The target is a DUF2018 domain protein from Campylobacter, and the sequence shown may be just one domain of it.

Target sequence: MIFDDIFGGEPRDKFFDIVYNANRNIVENEIENLFIELVALRELAESSGITQTQIDSFKALNPQAIKDGLNDIYIDITGKILTQNE

The site is mostly helical, with a few loop residues, and mixes hydrophobic side chains with charged ones. The design facing it is a 74-residue minibinder.

Starting binder: SGLLLLYEEQLAAIKEIVRANPGDPAKYREAIGMLSELKALTEAVEPKSKEEERAKRRLIFEIFYNKFNYKRAQ

A model of the two together, with the target as the first chain:
Amino acid sequence: MIFDDIFGGEPRDKFFDIVYNANRNIVENEIENLFIELVALRELAESSGITQTQIDSFKALNPQAIKDGLNDIYIDITGKILTQNE
Amino acid sequence: SGLLLLYEEQLAAIKEIVRANPGDPAKYREAIGMLSELKALTEAVEPKSKEEERAKRRLIFEIFYNKFNYKRAQ
């Protein structure tokens, strides 16, 4: 992945194209699985004493980590959806 | 790695086949088959760094997306 010009666009835009155009049941299931993961992480974070203020501070202080993590999620979820579409 | 760079070049060549032959169903089917083969080759690459792992994951993502596009365009 040397240049986005070679691939023709950002993972974000391709991910949402898939969400709108792939099999509805597969997309819904995989997005719900992502929400389940978020709920579990939230419960574990709260039980460990992590506050919303700490989360908000992390996001404000680490924008590149958030950007990289978003791209990882777009790539990961795309693979899950499209593997099932085959 | 040299294999990932080669496979990126092959992806570009496959995309060019479709671009040069718009609306040709036989070329779309040919490209889908090539993408399936390229995906298997890419999956077999053993990355030697986190950077190579990211490059491998991104290339697999791009192969999948182009297959999706060509399948829905048929």
């Amino acid at each position: 992945m040397i240049f986005d010009d070679i691939f023709g666009g950002e993972p974000r835009d391709k991910f949402f194209d898939i969400v709108y155009n792939a099999n509805r049941n597969i997309v819904e299931n995989e997005i719900e699985n992502l929400f389940i993961e978020l709920v579990a992480l939230r419960e574990l974070a709260e039980s460990s004493g992590i506050t919303q203020t700490q989360i908000d501070s992390f996001k404000a202080l680490n924008p590149q980590a958030i950007k990289d993590g978003l791209n990882d999620i777009y790539i990961d979820i795309t693979g899950k959806i499209l593997t099932q579409n085959e | 790695s040299g294999l990932l760079l080669l496979y990126e070049e092959q992806l570009a060549a496959i995309k060019e086949i479709v671009r040069a032959n718009p609306g040709d169903p036989a070329k779309y089917r040919e490209a889908i088959g090539m993408l399936s083969e390229l995906k298997a080759l890419t999956e077999a690459v053993e990355p030697k760094s986190k950077e190579e792992e990211r490059a491998k994951r991104r290339l697999i993502f791009e192969i999948f997306y182009n297959k999706f596009n060509y399948k829905r365009a048929q």

All structures and binding effects described here are predictions, and nothing has been measured. Each round mutates the baseline, meaning the best design so far, and is compared with it.

## Round 1: F61I

The binder's Phe61, in helix 3, rests against the target's Pro11, Lys14, Ile75 and Thr78. What happens when F61I swaps its ring for a branched side chain?

The calculation strongly disfavors it. Ile61 touches the target's Ile75 and Gly79 but gives up Pro11, Lys14 and Thr78. Isoleucine is still hydrophobic, but it seems too short to span this patch.

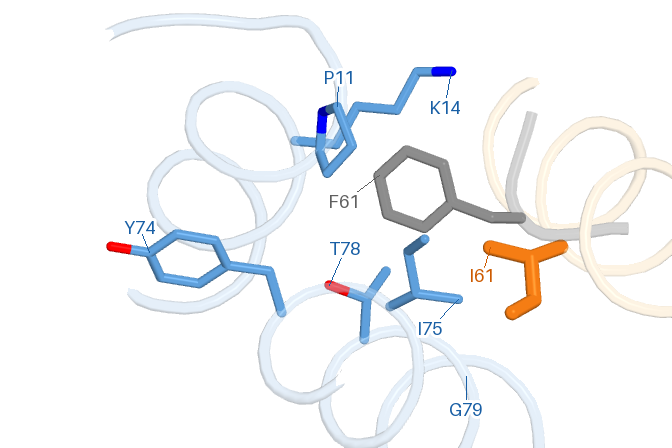
F61I near the target's Pro11, Lys14 and Ile75, with the old side chain in gray, the new one in orange and target residues in blue. Here and below, any dashes link polar atoms that lie close in one sampled model; a bond that most other predictions lack is treated as absent in the text.

## Round 2: E62W

Next along the binder, Glu62 lies against the target's Phe7 and forms a salt bridge with its Lys14. How does the large aromatic of E62W compare?

It comes out far behind in the prediction. Trp62 covers the target's Phe7, Gly8, Gly9 and Lys14, but cannot pair with the lysine's charge. The binder's Arg57 also lets go of target Asp72. The added packing probably cannot repay the lost salt bridges.

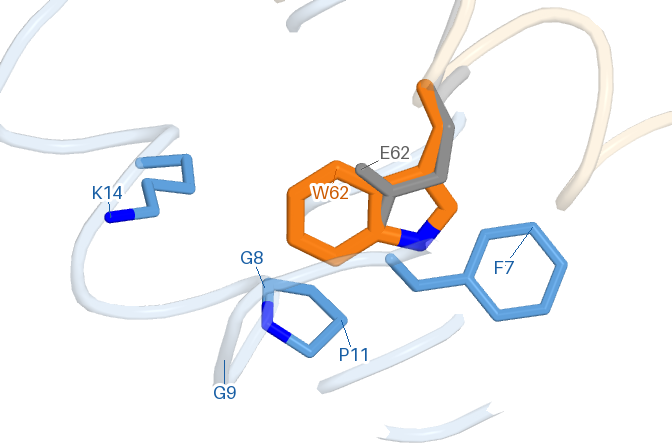
E62W beside the target's Phe7, Gly8, Gly9 and Lys14.

## Round 3: F64N

Phe64, in the binder's helix 3, contacts the target's Gly79, Leu82, Thr83 and Glu86. What does the smaller, polar side chain of F64N do?

The mutation is favored by the calculation and enters the baseline. Asn64 only grazes the target's Gly79, Leu82 and Thr83, so new contacts don't explain the gain. A bulky ring may fit poorly on this partly polar surface.

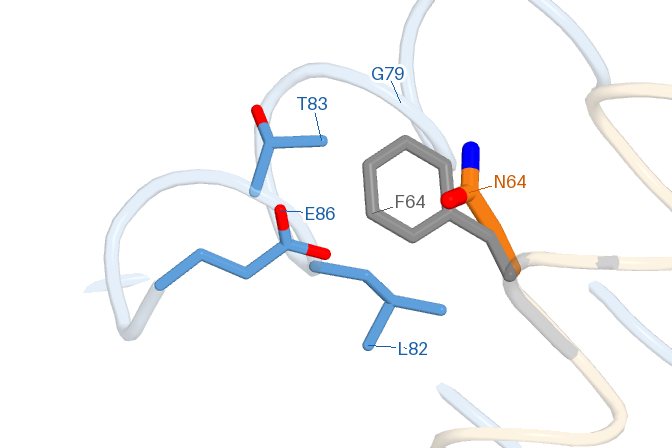
F64N with the target's Gly79, Leu82, Thr83 and Glu86.

## Round 4: F61L

Leucine branches farther from the backbone than isoleucine. With F61L, can it stand in for the binder's Phe61 against the target's Pro11, Lys14, Ile75 and Thr78?

The prediction puts it far behind the baseline. Leu61 keeps the target's Ile75 and Thr78 but misses Pro11 and Lys14, again suggesting too little reach.

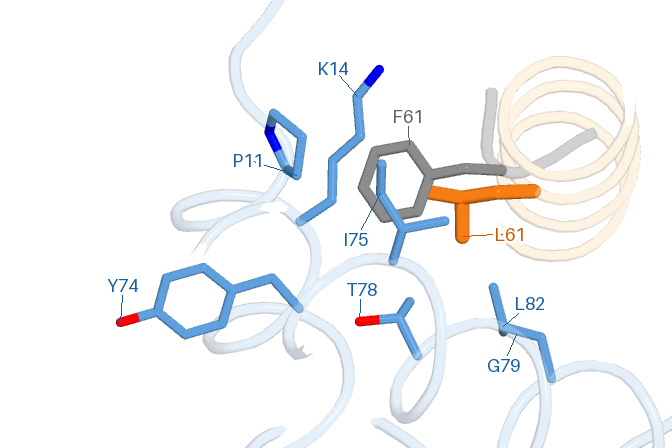
F61L among the target's Pro11, Lys14, Ile75 and Thr78.

## Round 5: Y65D and R72Q

In helix 3, the binder's Tyr65 sits against the target's Lys14 and Ile18 and hydrogen-bonds to its Asp17. The binder's Arg72 forms a salt bridge with that same aspartate. What follows from combining Y65D and R72Q?

The pair is heavily disfavored by the calculation, which cannot place the binder reliably. There are no trustworthy new contacts to read. Putting an acid near Asp17 while removing a ring and a positive charge is a plausible cause, though the mutations' effects cannot be separated.

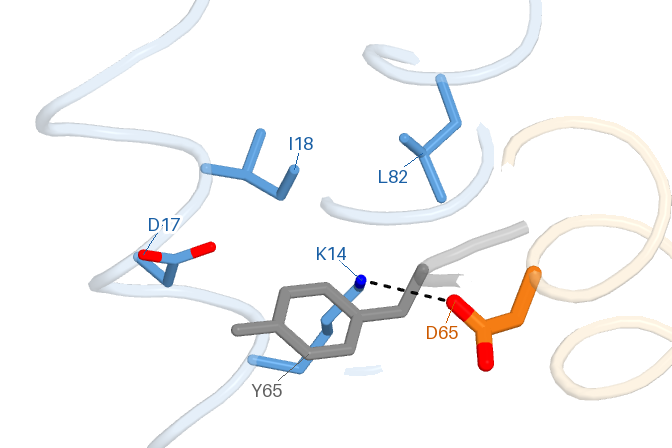
Y65D with the target's Lys14, Asp17, Ile18 and Leu82.

## Round 6: R72H

What if only the binder's Arg72, the charged partner of target Asp17, changes through R72H?

This variant falls far behind in the prediction. His72 makes no consistent contact with the target. Histidine is shorter than arginine and mostly neutral, so the lost salt bridge is the likely cost.

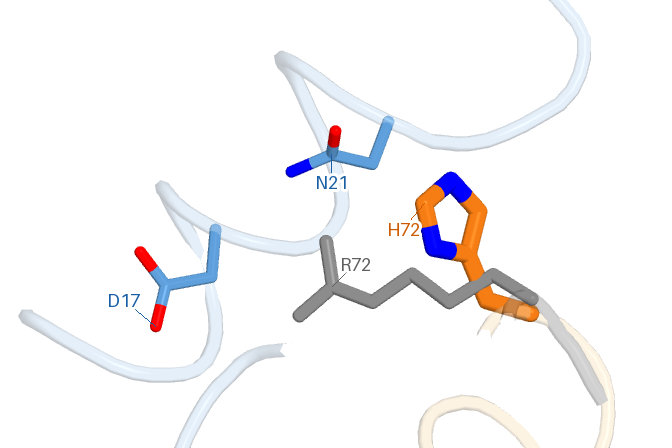
R72H near the target's Asp17 and Asn21.

## Round 7: E62K and R72Y

The binder's Glu62 and Arg72 pair with the target's Lys14 and Asp17, respectively. How does the design fare when E62K reverses one charge and R72Y removes the other?

It is strongly disfavored by the calculation, and its position on the target becomes uncertain. Neither replacement can form the original salt bridge, and Lys62 might repel the target's lysine, but each mutation's share is unknown.

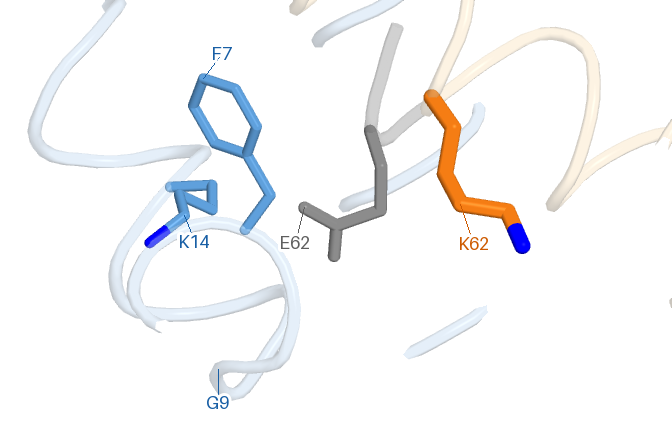
E62K with the target's Phe7, Gly9 and Lys14.

## Round 8: F68L

Late in helix 3, the binder's Phe68 nestles among the target's Ile18, Asn21, Ala22 and Leu82. Does the smaller hydrophobe of F68L suit that spot?

It comes out well behind in the prediction, by a large margin. Leu68 merely brushes the target's Ile18 and Leu82, which suggests that the ring fills space leucine cannot.

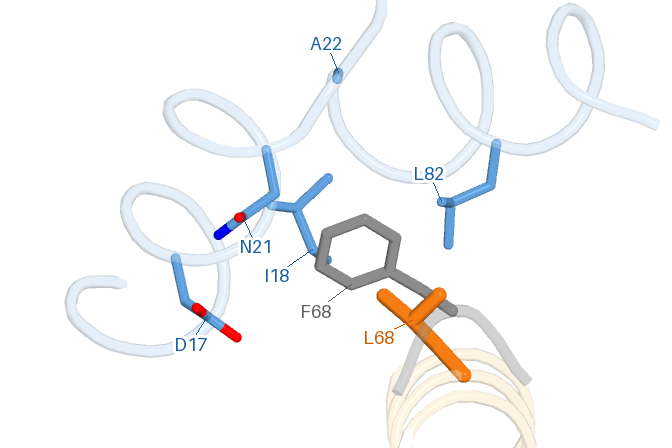
F68L among the target's Ile18, Asn21, Ala22 and Leu82.

## Round 9: F68N

The patch under the binder's Phe68 includes a polar target residue, Asn21. What happens when F68N offers it an amide?

The calculation disfavors this sharply. Asn68 contacts only the target's Leu82, with no hydrogen bond to Asn21. As with leucine, losing the broad aromatic surface is the probable reason.

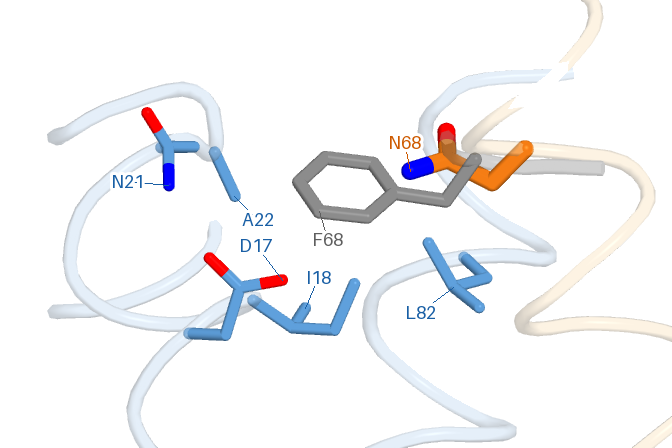
F68N beside the target's Ile18, Asn21, Ala22 and Leu82.

## Round 10: E62W and N69D

The binder's Glu62 meets the target's Phe7 and Lys14, while Asn69, farther along helix 3, skims target Asp17. How do E62W and N69D behave together?

They land far behind in the prediction. Trp62 lies against the target's Gly9, Glu10 and Lys14, Asp69 finds no lasting partner, and the binder's Arg58 loses target Phe7, Gly9 and Pro11. E62W was already costly on an earlier baseline, so this says little about N69D.

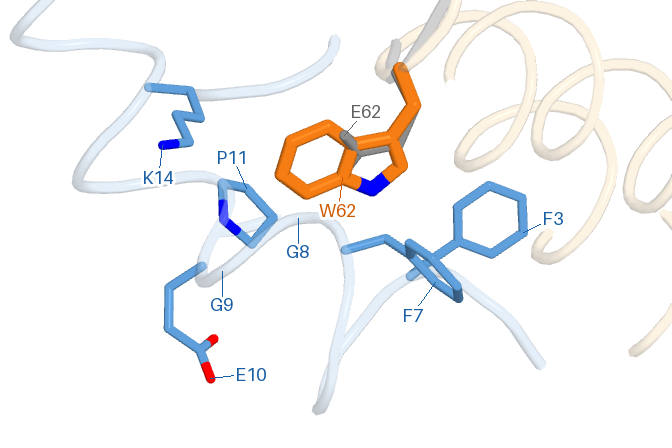
E62W near the target's Phe7, Gly9, Glu10 and Lys14.

## Round 11: R58D

Arg58, in the binder's helix 3, leans on the target's Phe7 and Pro11 and hydrogen-bonds to its Gly9 backbone. It also sits near a like charge, target Lys14. What does the charge reversal R58D bring?

The mutation is disfavored by the calculation. Asp58 makes only glancing contact with target Ile75, and the binder's Lys15 and Leu59 lose target Phe7. Arginine's packing and hydrogen bond apparently outweigh any repulsion.

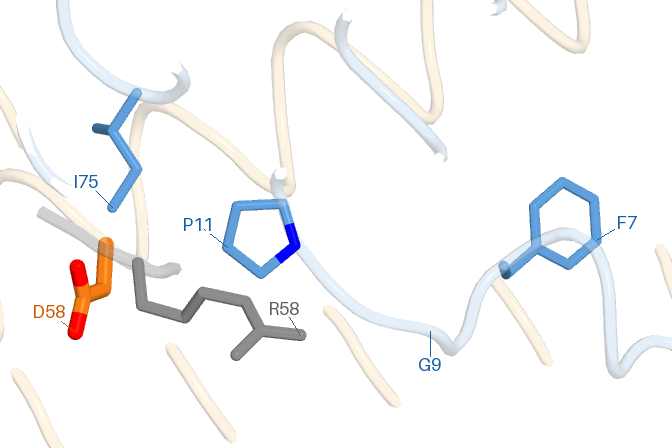
R58D with the target's Phe7, Gly9, Pro11 and Ile75.

## Round 12: N69T

The binder's Asn69 only just reaches target Asp17. Does N69T, another small polar choice, make a difference?

The prediction is about level, and the baseline keeps Asn69. Thr69 touches the aspartate just as lightly, while the binder's Arg72 picks up target Asn21. Position 69 appears to be peripheral.

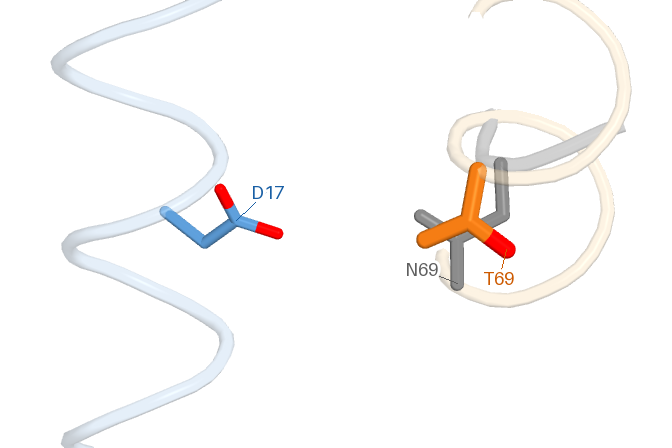
N69T beside the target's Asp17.

## Round 13: R58Y and N64I

The binder's Arg58 engages the target's Phe7, Gly9 and Pro11, and its Asn64 grazes target Gly79, Leu82 and Thr83. What if R58Y and N64I make both positions more hydrophobic?

The calculation strongly disfavors the combination. Tyr58 contacts the target's Phe3, Phe7 and Ile75, and Ile64 meets its Leu82. Hydrogen bonds to the target backbone vanish at Gly9 and, from the binder's Lys15, at Phe7. Those losses may matter, but neither mutation is tested alone.

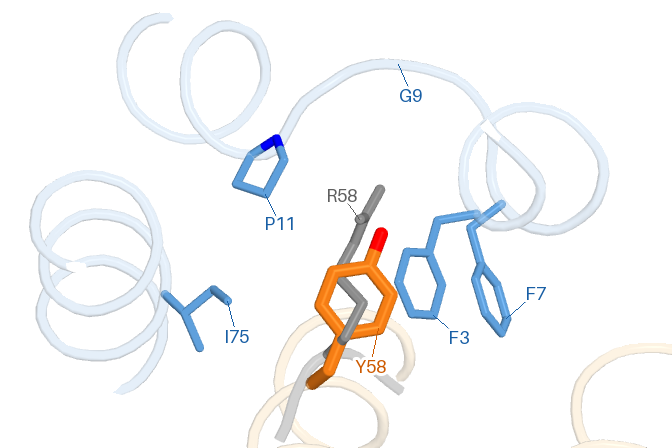
R58Y among the target's Phe3, Phe7, Gly9, Pro11 and Ile75.

## Round 14: R57K

In helix 3, the binder's Arg57 forms a salt bridge with the target's Asp72 and rests on its Ile75. How does R57K, which keeps the charge, compare?

It comes out roughly even in the prediction and is not carried forward. Lys57 only brushes target Ile75, but the binder's Arg54 now pairs with target Asp72, which may compensate.

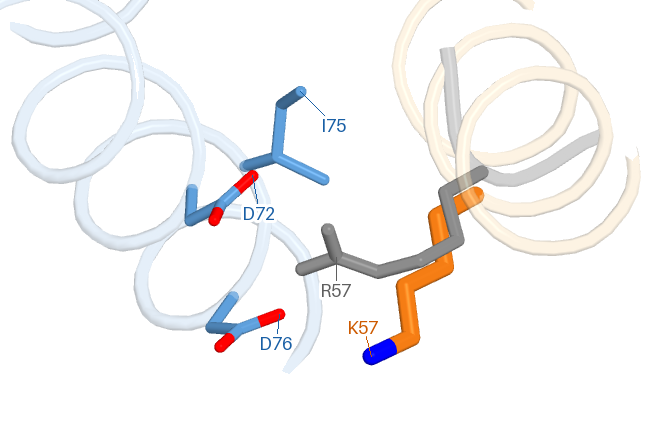
R57K near the target's Asp72, Ile75 and Asp76.

## Round 15: F61W and N64A

The binder's Phe61 spans the target's Pro11, Lys14, Ile75 and Thr78, while its Asn64 sits lightly by target Leu82. What comes of enlarging one with F61W and shrinking the other with N64A?

The design ends up far behind in the prediction. Trp61 keeps the old partners and adds target Glu10, and Ala64 meets target Leu82. However, the binder shifts, and its Glu8, Leu11 and Lys15 lose target Phe7. Tryptophan may be too bulky, although alanine could contribute.

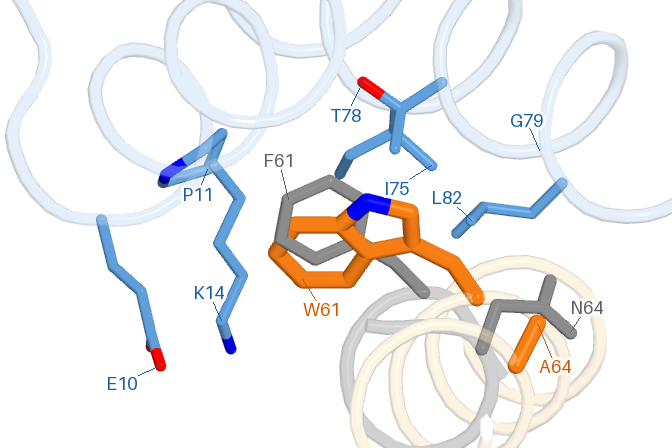
F61W and N64A with the target's Glu10, Lys14, Ile75, Thr78 and Leu82.

## Round 16: E8A

Over in helix 1, the binder's Glu8 lies against target Phe7. What is the effect of trimming it with E8A?

The variant comes out ahead in the prediction and becomes the baseline. Ala8 settles against the target's Phe3 and Ile6, and the binder's Leu4 and Leu5 also reach Phe3. A small, uncharged side chain probably lets helix 1 fit this hydrophobic stretch more closely.

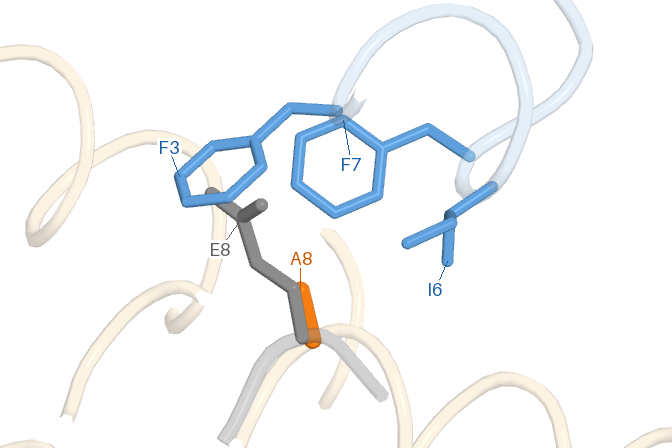
E8A beside the target's Phe3, Ile6 and Phe7.

## Round 17: N64L

The binder's Asn64 has only faint contact with the target's Gly79, Leu82 and Thr83. How does N64L, similar in size but nonpolar, fare?

The calculation shows no clear preference, so Asn64 stays. Leu64 presses against the target's Gly79, Leu82 and Glu86, while salt bridges from the binder's Lys39 to target Glu86 and from its Arg57 to target Asp72 disappear. Gains and losses may cancel.

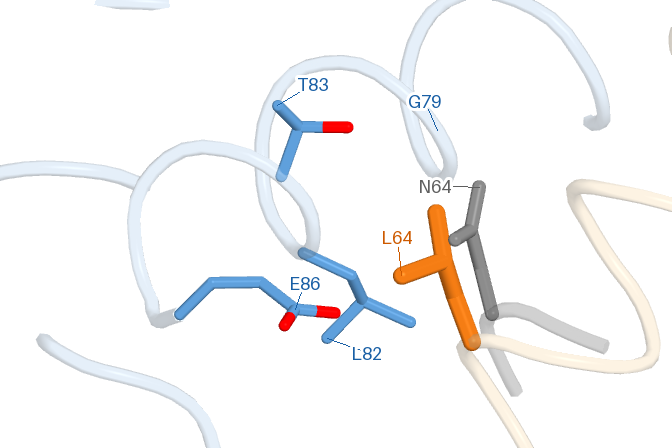
N64L with the target's Gly79, Leu82, Thr83 and Glu86.

## Round 18: L4F and F61S

The binder's Leu4, in helix 1, now touches target Phe3, and its Phe61 still covers target Pro11, Lys14, Ile75 and Thr78. What happens when L4F adds a ring and F61S removes one?

The pair is heavily disfavored by the calculation. Phe4 hardly reaches target Phe3, and Ser61 trades the ring's packing for a hydrogen bond to the backbone of target Ile75. Earlier results with shorter side chains cast suspicion on serine, though L4F is not tested separately.

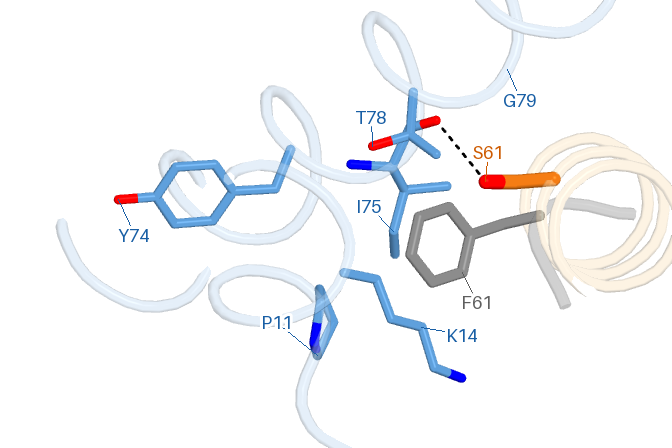
F61S among the target's Pro11, Lys14, Ile75 and Thr78.

## Round 19: F61M and N64L

F61M puts a flexible chain where the binder's ring meets the target's Pro11, Lys14, Ile75 and Thr78. N64L replaces the amide that skims target Gly79, Leu82 and Thr83. How do they do together?

The combination is favored by the calculation and becomes the baseline. Met61 contacts the target's Lys14, Ile75, Thr78 and Gly79, and Leu64 meets its Leu82 and Glu86. The binder's Arg58 gains target Ile75, and its Tyr65 gains target Leu82.

Methionine may work because it reaches the target's Lys14, unlike isoleucine, leucine or serine, without tryptophan's bulk. Since N64L alone was neutral, the gain seems to need F61M, either by itself or in partnership with Leu64.

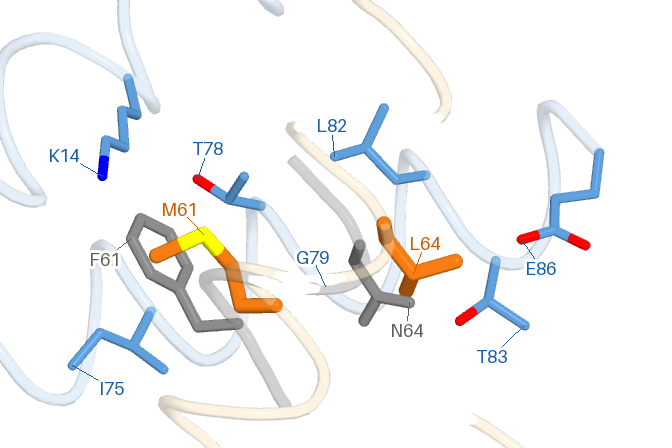
F61M and N64L with the target's Lys14, Ile75, Thr78, Gly79, Leu82 and Glu86.

## What this target wants

The round 19 design is the best overall. It differs from the start by E8A, F61M and F64L, and comes out far ahead of it in the prediction, with a confidently modelled interface.

Final binder: SGLLLLYAEQLAAIKEIVRANPGDPAKYREAIGMLSELKALTEAVEPKSKEEERAKRRLIMEILYNKFNYKRAQ

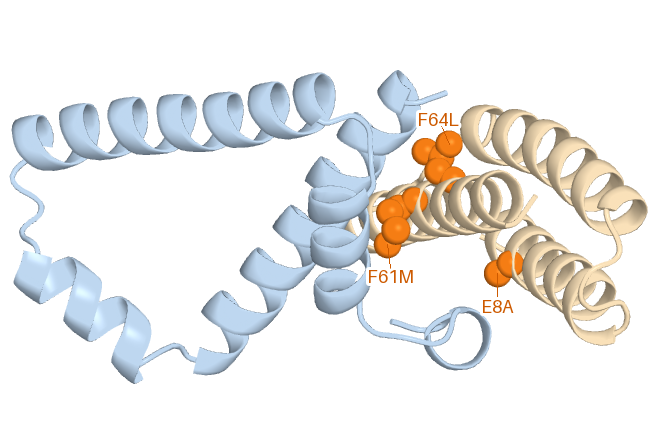
The whole final complex, with the target in pale blue, the binder in pale orange and side chains that differ from the start as orange spheres.

The predictions favor an interface carried by the binder's helix 3, with well-fitted hydrophobic side chains at its center. Position 61 does best with enough reach to link the target's Lys14 with its Ile75 and Thr78, as methionine or phenylalanine can. Position 68 prefers phenylalanine against target Ile18, Asn21, Ala22 and Leu82. Between them, the binder's Tyr65 supplies packing and a hydrogen bond to target Asp17, though it is never changed alone.

Around that center, the calculation favors complementary charges: binder Glu62 for target Lys14, and binder Arg72 for target Asp17. It also prefers to keep the binder's Arg58 against target Phe7 and Pro11. In helix 1, it favors a small alanine at position 8, with nearby leucines covering the target's Phe3 and Phe7.

Other binder positions are more forgiving. Lysine is tolerated at 57 and threonine at 69, while 64 accepts asparagine or leucine and appears less suited to phenylalanine. For predicted binding, the things to avoid are shorter side chains at 61 or 68, removing or reversing the charges at 58, 62 and 72, and probably excess bulk at 61.